User: A phosphate-accepting histidine is the hallmark of my target, the phosphocarrier protein HPr from Mycoplasmatota.

Target sequence: MKKIQVVVKDPVGIHARPASIIAGEANKFKSELKLVSPSGVEGNIKSIINLMSLGIKQNDHITIKAEGTDEEEALNAIKAVLEKHQVI

Starting minibinder, 89 residues: SRARRLAERFAREVEELAGLSDEEKALEIWSRFSREEQIKIIRFLRKNGIPVDPDDVEEYMLTAFLSMLQALEMGPEALVEAFEEILAQ

Folding the sequences together gives this model.
């Protein structure tokens, strides 16, 4: 298992469009991918509804966890897509 | 079943509207659900923890559309199951 901690910079947090982009990238990988909210609630990054249910806001400190055969590649890709779209 | 018919219609409509943006598809497809179906979709989103702000119609129409599209991409049975849950609301 690999994990990183990041801070959300998007003023609106993780809304429908960012959630869709993140989930789409996550679904390219076999690993389990979880986002952990500041309160410790886990959401499946591959599910738009699960991501949005976490209620992630600007300035939230979140953890991204990846576990599986492609976990390092998956984690790097998710971090990259979050940076590209200025979510973090 | 009604859920299967809705799933098949959704898939056809996504293809028919391929030239539109996701926001435009979301609005158009939303308008084609009955009022009863729209209410059930809103309840489904709330049941799944999605905040549904009645003043932010574009956000929840887009959320519903993108989640149905994701289910369709997973496979036709996943979308049928999603509509079964929606119709049960």
């Amino acid at each position: 298992m690999k994990k990183i901690q990041v801070v959300v910079k998007d003023p609106v947090g993780i809304h429908a469009r960012p959630a869709s982009i993140i989930a789409g990238e996550a679904n390219k990988f076999k690993s389990e991918l979880k986002l952990v909210s500041p309160s410790g609630v886990e959401g499946n990054i591959k599910s738009i509804i699960n991501l949005m249910s976490l209620g992630i806001k600007q300035n939230d400190h979140i953890t991204i966890k990846a576990e599986g055969t492609d976990e390092e590649e998956a984690l790097n890709a998710i971090k990259a897509v979050l940076e590209k779209h200025q979510v973090i | 079943s009604r859920a299967r018919r809705l799933a098949e219609r959704f898939a056809r409509e996504v293809e028919e509207l391929a030239g539109l943006s996701d926001e435009e598809k979301a609005l158009e497809i939303w308008s084609r659900f009955s009022r009863e179906e729209q209410i059930k979709i809103i309840r489904f989103l709330r049941k799944n923890g999605i905040p549904v702000d009645p003043d932010d119609v574009e956000e929840y129409m887009l959320t519903a559309f993108l989640s149905m599209l994701q289910a369709l991409e997973m496979g036709p049975e996943a979308l049928v199951e999603a509509f079964e849950e929606i119709l049960a609301q």

What is the evidence for comparing its mutants?

Advisor: Every structure is computed, and every verdict on binding is inferred from those models, with nothing measured.

User: What does p.Gln70Trp do in the binder's helix 4?

Advisor: It scores below the start, which remains the running best. Neither design docks reliably, so contacts cannot explain the difference.

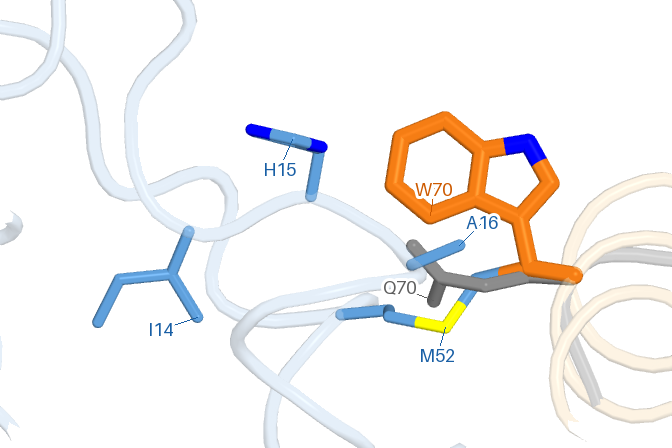
The p.Gln70Trp site, old binder laid onto the new pose, with the old side chain gray, the new one orange, and target Ile14, His15, Ala16 and Met52 blue. The close-ups each come from a single predicted structure, whose polar contacts are dashed; the text follows the consensus of the predictions, so the two can differ.

User: And p.Ile50Val, in a binder loop?

Advisor: This mutant scores above the start and becomes the running best. A well-defined pose now emerges, with Val50 against target Ile49 and Met52. Valine is still hydrophobic but one carbon smaller, and may fit this nonpolar patch more easily.

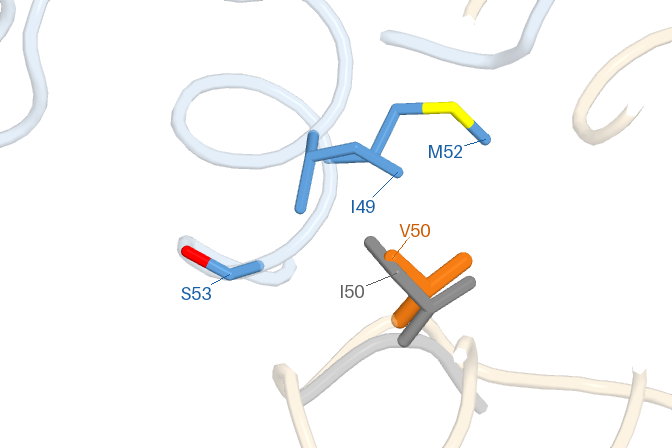
The p.Ile50Val substitution with target Ile49, Met52 and Ser53.

User: How does the loop substitution p.Asp56Asn fare?

Advisor: It scores far below the running best. Binder Asp56 has no lasting target contact, yet with asparagine the pose becomes uncertain. The contacts do not say why.

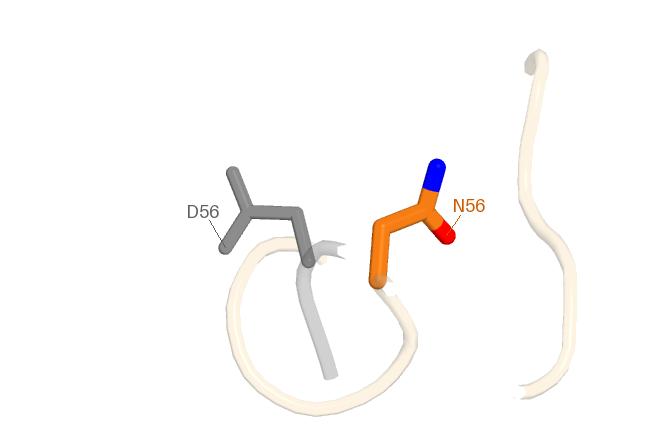
The p.Asp56Asn mutant laid onto the earlier pose, with no target residue close enough to draw.

User: What about p.Leu45Phe in helix 3?

Advisor: That scores below the running best. Binder Leu45 does not steadily touch HPr, and the mutant has no dependable placement. The larger ring might disturb the binder's own packing.

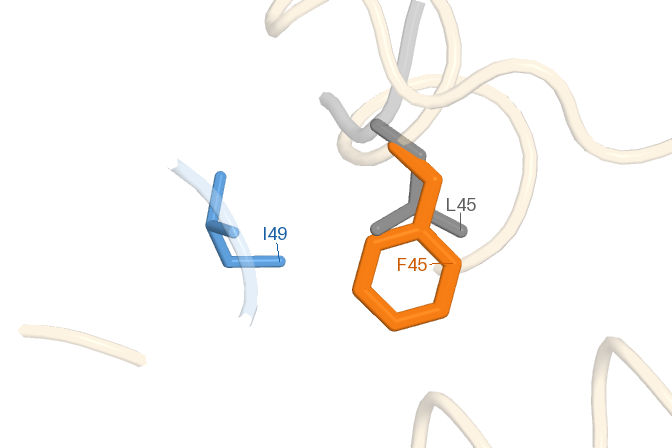
The p.Leu45Phe substitution with target Ile49.

User: And p.Thr63Ser in helix 4?

Advisor: Serine scores below the running best. Both side chains meet target Met52, but binder Glu59 stops resting against target Ala16. Threonine's methyl group may help seat the helix.

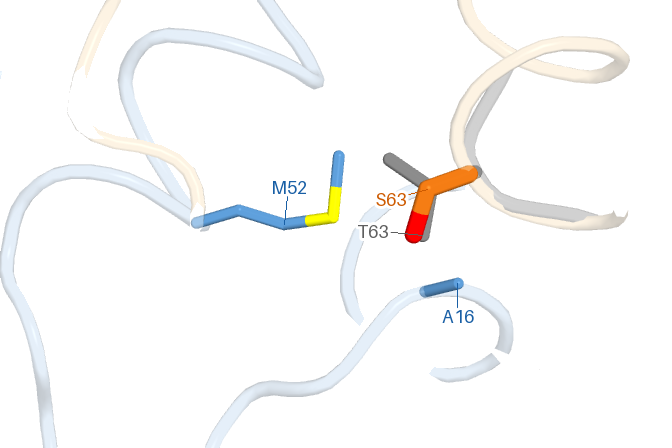
The p.Thr63Ser substitution with target Ala16 and Met52.

User: What happens with p.Glu59Ala in the same helix?

Advisor: The score falls far below the running best. Binder Glu59 lies against target Ala16 and hydrogen-bonds to its backbone. Alanine's side chain cannot make that bond, plausibly why no clear pose remains.

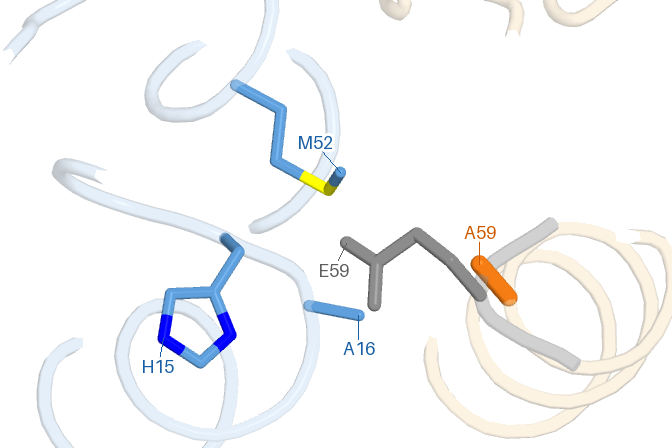
The p.Glu59Ala substitution with target His15, Ala16 and Met52.

User: And next door, p.Tyr60Leu?

Advisor: It scores far above the running best and is carried forward with Val50. Neither tyrosine nor leucine steadily contacts the target here, so the contacts leave the gain unexplained. An effect on how helix 4 sits within the binder is possible.

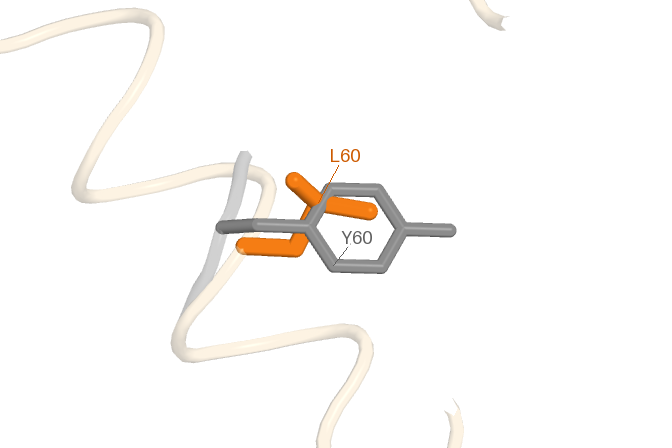
The p.Tyr60Leu substitution, with no target residue close enough to draw.

User: How does p.Val50Glu compare?

Advisor: It scores far below the running best. Valine covers target Ile49 and Met52, whereas glutamate leaves the docking unresolved. Burying a charge against those hydrophobic side chains is probably costly.

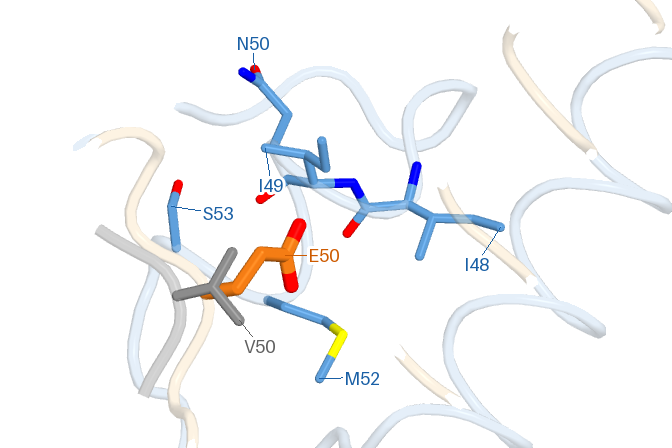
The p.Val50Glu mutant laid onto the earlier pose, with target Ile48, Ile49, Asn50, Met52 and Ser53.

User: What about p.Leu66Trp in helix 4?

Advisor: Tryptophan scores far below the running best. It keeps leucine's contacts with target Ala16 and Ser20 and also reaches Arg17. However, binder Asp22 loses its packing and salt bridge with that arginine, and binder Leu62 leaves Ala16. The bulky ring seems to crowd its neighbours.

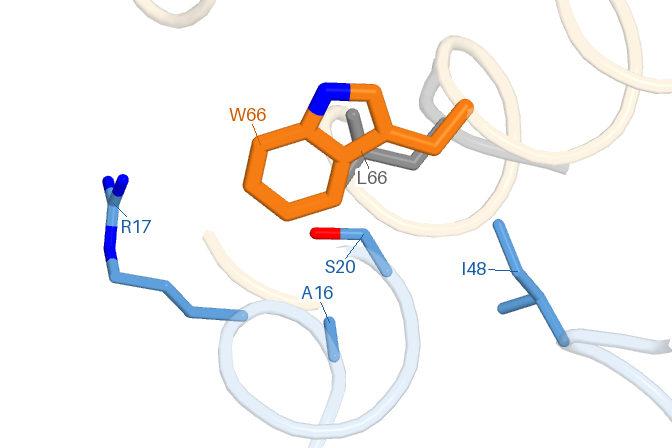
The p.Leu66Trp substitution with target Ala16, Arg17, Ser20 and Ile48.

User: And p.Thr63Ile?

Advisor: This one scores far below the running best. Isoleucine touches target Met52 as threonine does, so the contacts offer no explanation. With serine also losing, the position may favor threonine's combination of modest size, branching and a hydroxyl.

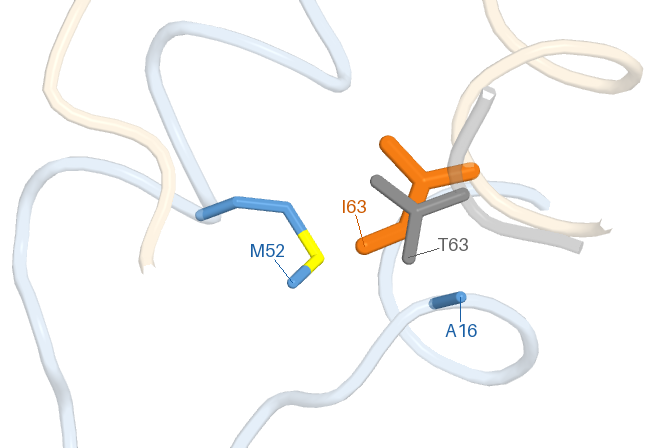
The p.Thr63Ile substitution with target Ala16 and Met52.

User: What does p.Glu59Gln do?

Advisor: It puts the score far below the running best. Glutamine only grazes target His15, Ala16 and Met52, and the hydrogen bond to Ala16's backbone disappears. Since the size is similar, the carboxylate's stronger attraction for a backbone NH likely matters.

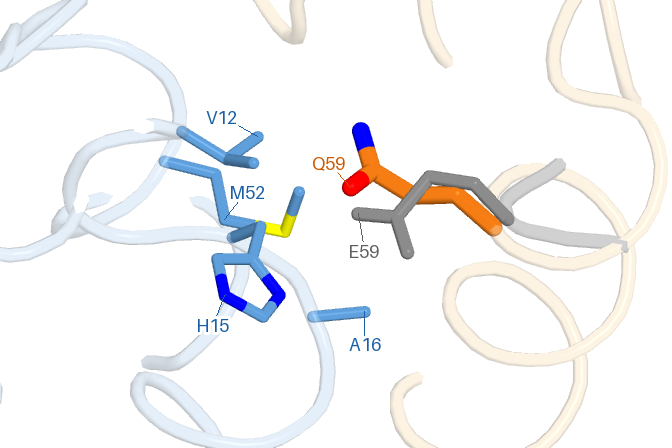
The p.Glu59Gln substitution with target Val12, His15, Ala16 and Met52.

User: And p.Leu62Lys in helix 4?

Advisor: The mutant scores far below the running best. Leucine rests on target Ala16, which lysine hardly reaches, and binder Asp22 loses its packing and salt bridge with target Arg17. A positive charge near that arginine may be repelled.

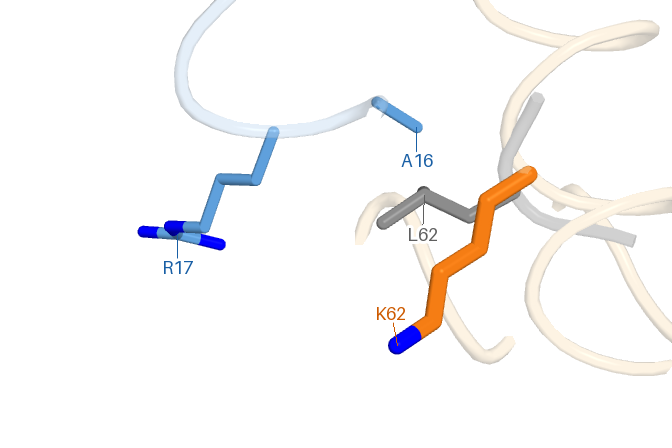
The p.Leu62Lys substitution with target Ala16 and Arg17.

User: How about p.Asn48Lys in helix 3?

Advisor: Lysine scores above the running best and is kept. Both residues lie against target Ile49. Lysine's longer hydrocarbon stem may suit that surface better, although the contact partner is unchanged.

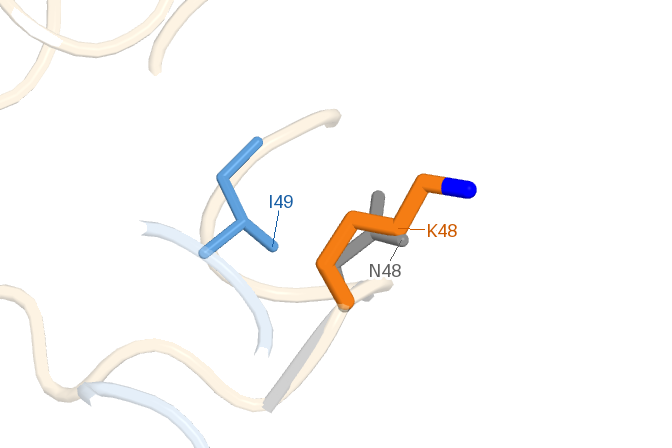
The p.Asn48Lys substitution with target Ile49.

User: What happens with p.Gln70Arg?

Advisor: It scores far below the running best. Binder Gln70 sits against target Ile48 and hydrogen-bonds to the backbones of target Lys46 and Ile48. With arginine, no reliable pose forms. Its longer side chain donates hydrogen bonds but cannot accept them, so it probably cannot replace the amide.

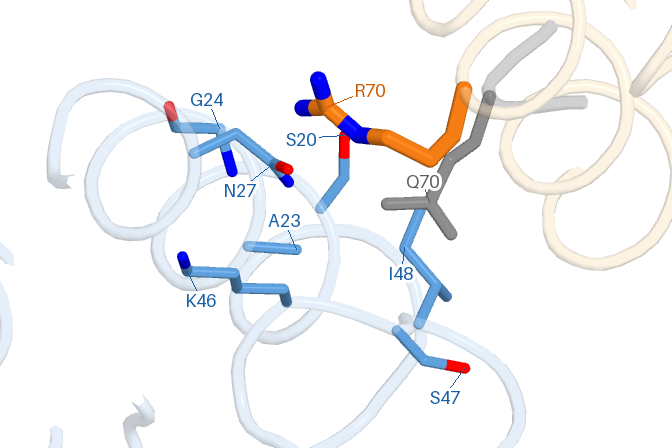
The p.Gln70Arg substitution with target Ser20, Asn27, Lys46, Ser47 and Ile48.

User: And p.Glu23Gln/p.Leu62Asp/p.Ala82Met, in helices 2, 4 and 5?

Advisor: Together they score above the running best, and all three are carried forward. Binder residue 23 trades its salt bridge to target Arg17 for a faint touch. Asp62 skims target Ala16 and Arg17 where leucine leaned on Ala16, and Met82 brushes target Ile49 where alanine had no steady contact. Binder Leu66 gains packing against Arg17, while binder Asp22 loses both packing and salt bridge there.

Those bridges therefore look dispensable. An acid at 62 may suit the nearby arginine better than lysine does, but no single substitution can take the credit.

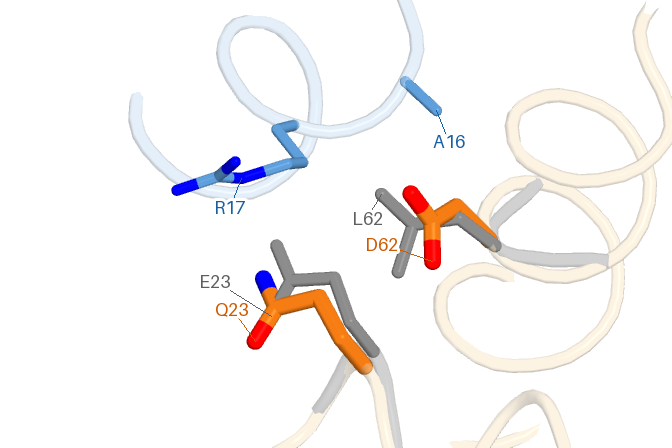
The p.Glu23Gln/p.Leu62Asp substitutions with target Ala16 and Arg17.

User: What about p.Arg5Lys/p.Lys48Asn/p.Gln70Glu?

Advisor: This combination scores far below the running best. Binder residue 5, in helix 1, has no steady target contact either way. Asn48 still meets target Ile49 but reverses an earlier gain. Glu70 lies against target Ser47 and Ile48 and keeps the backbone bond to Ile48, but loses the one to Lys46, probably because a carboxylate cannot donate. The blame cannot be divided among the three.

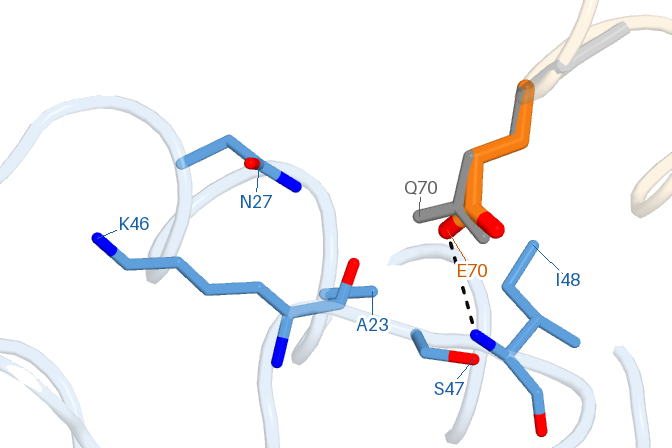
The p.Gln70Glu substitution with target Ala23, Asn27, Lys46, Ser47 and Ile48.

User: How does p.Leu66Thr fare?

Advisor: Threonine scores far below the running best. Leucine spans target Ala16, Arg17 and Ser20, and the mutant's placement is uncertain. Threonine may be too short and polar, just as tryptophan seems too large.

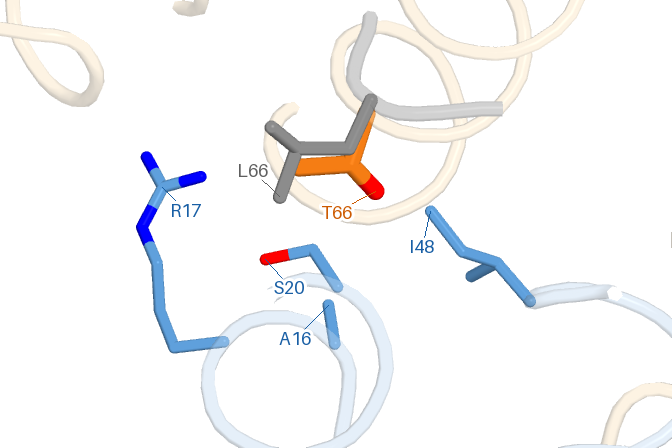
The p.Leu66Thr substitution with target Ala16, Arg17, Ser20 and Ile48.

User: And p.Glu59Met?

Advisor: Its score lands far below the running best. Methionine gives up the packing and backbone bond at target Ala16 and merely brushes His15. Binder Gln70 picks up target Ser47, apparently too little compensation. As with alanine and glutamine, the missing carboxylate is the likely cause.

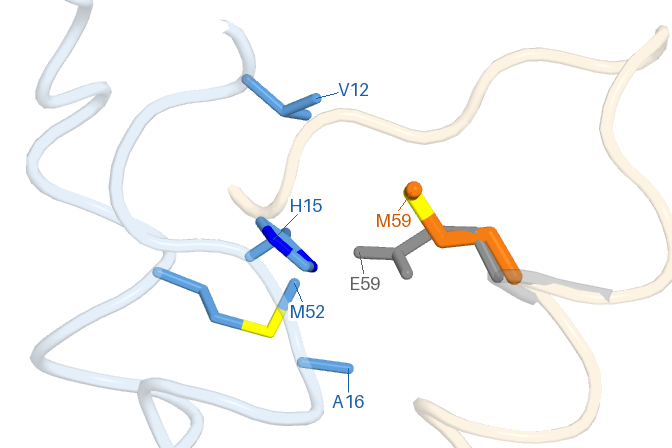
The p.Glu59Met substitution with target Val12, His15, Ala16 and Met52.

User: Which design is best overall?

Advisor: The one carrying p.Glu23Gln/p.Asn48Lys/p.Ile50Val/p.Tyr60Leu/p.Leu62Asp/p.Ala82Met. It scores far above the start, and its interface is predicted with confidence.

Its sequence: SRARRLAERFAREVEELAGLSDQEKALEIWSRFSREEQIKIIRFLRKKGVPVDPDDVEELMDTAFLSMLQALEMGPEALVEMFEEILAQ

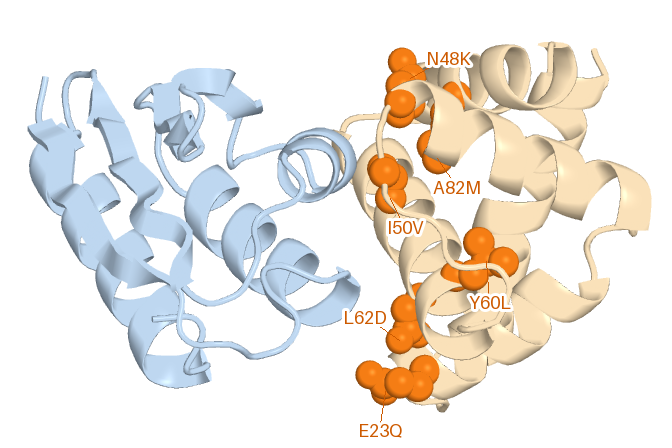
The whole final complex, target pale blue and binder pale orange, with side chains that differ from the start as orange spheres.

User: So what does this target want from a binder?

Advisor: The predictions favor a helix 4 that grips the target's backbone with two polar side chains: Glu59's carboxylate at target Ala16, and Gln70's amide at target Lys46 and Ile48. Between them, they favor compact Thr63 against target Met52 and medium-sized, hydrophobic Leu66 across target Ala16, Arg17 and Ser20.

Target Ile49 is covered by binder Phe44, Lys48, Val50 and Ser67. A long stem is preferred at 48 and a small hydrophobe at 50, while 44 and 67 are untested. Away from the contacts, the models favor binder Leu45, Asp56 and especially leucine over tyrosine at 60.

On the binder, they argue against charge at 50, lysine at 62, much larger or smaller residues at 66, and replacing Glu59, Thr63 or Gln70, even with a close chemical relative.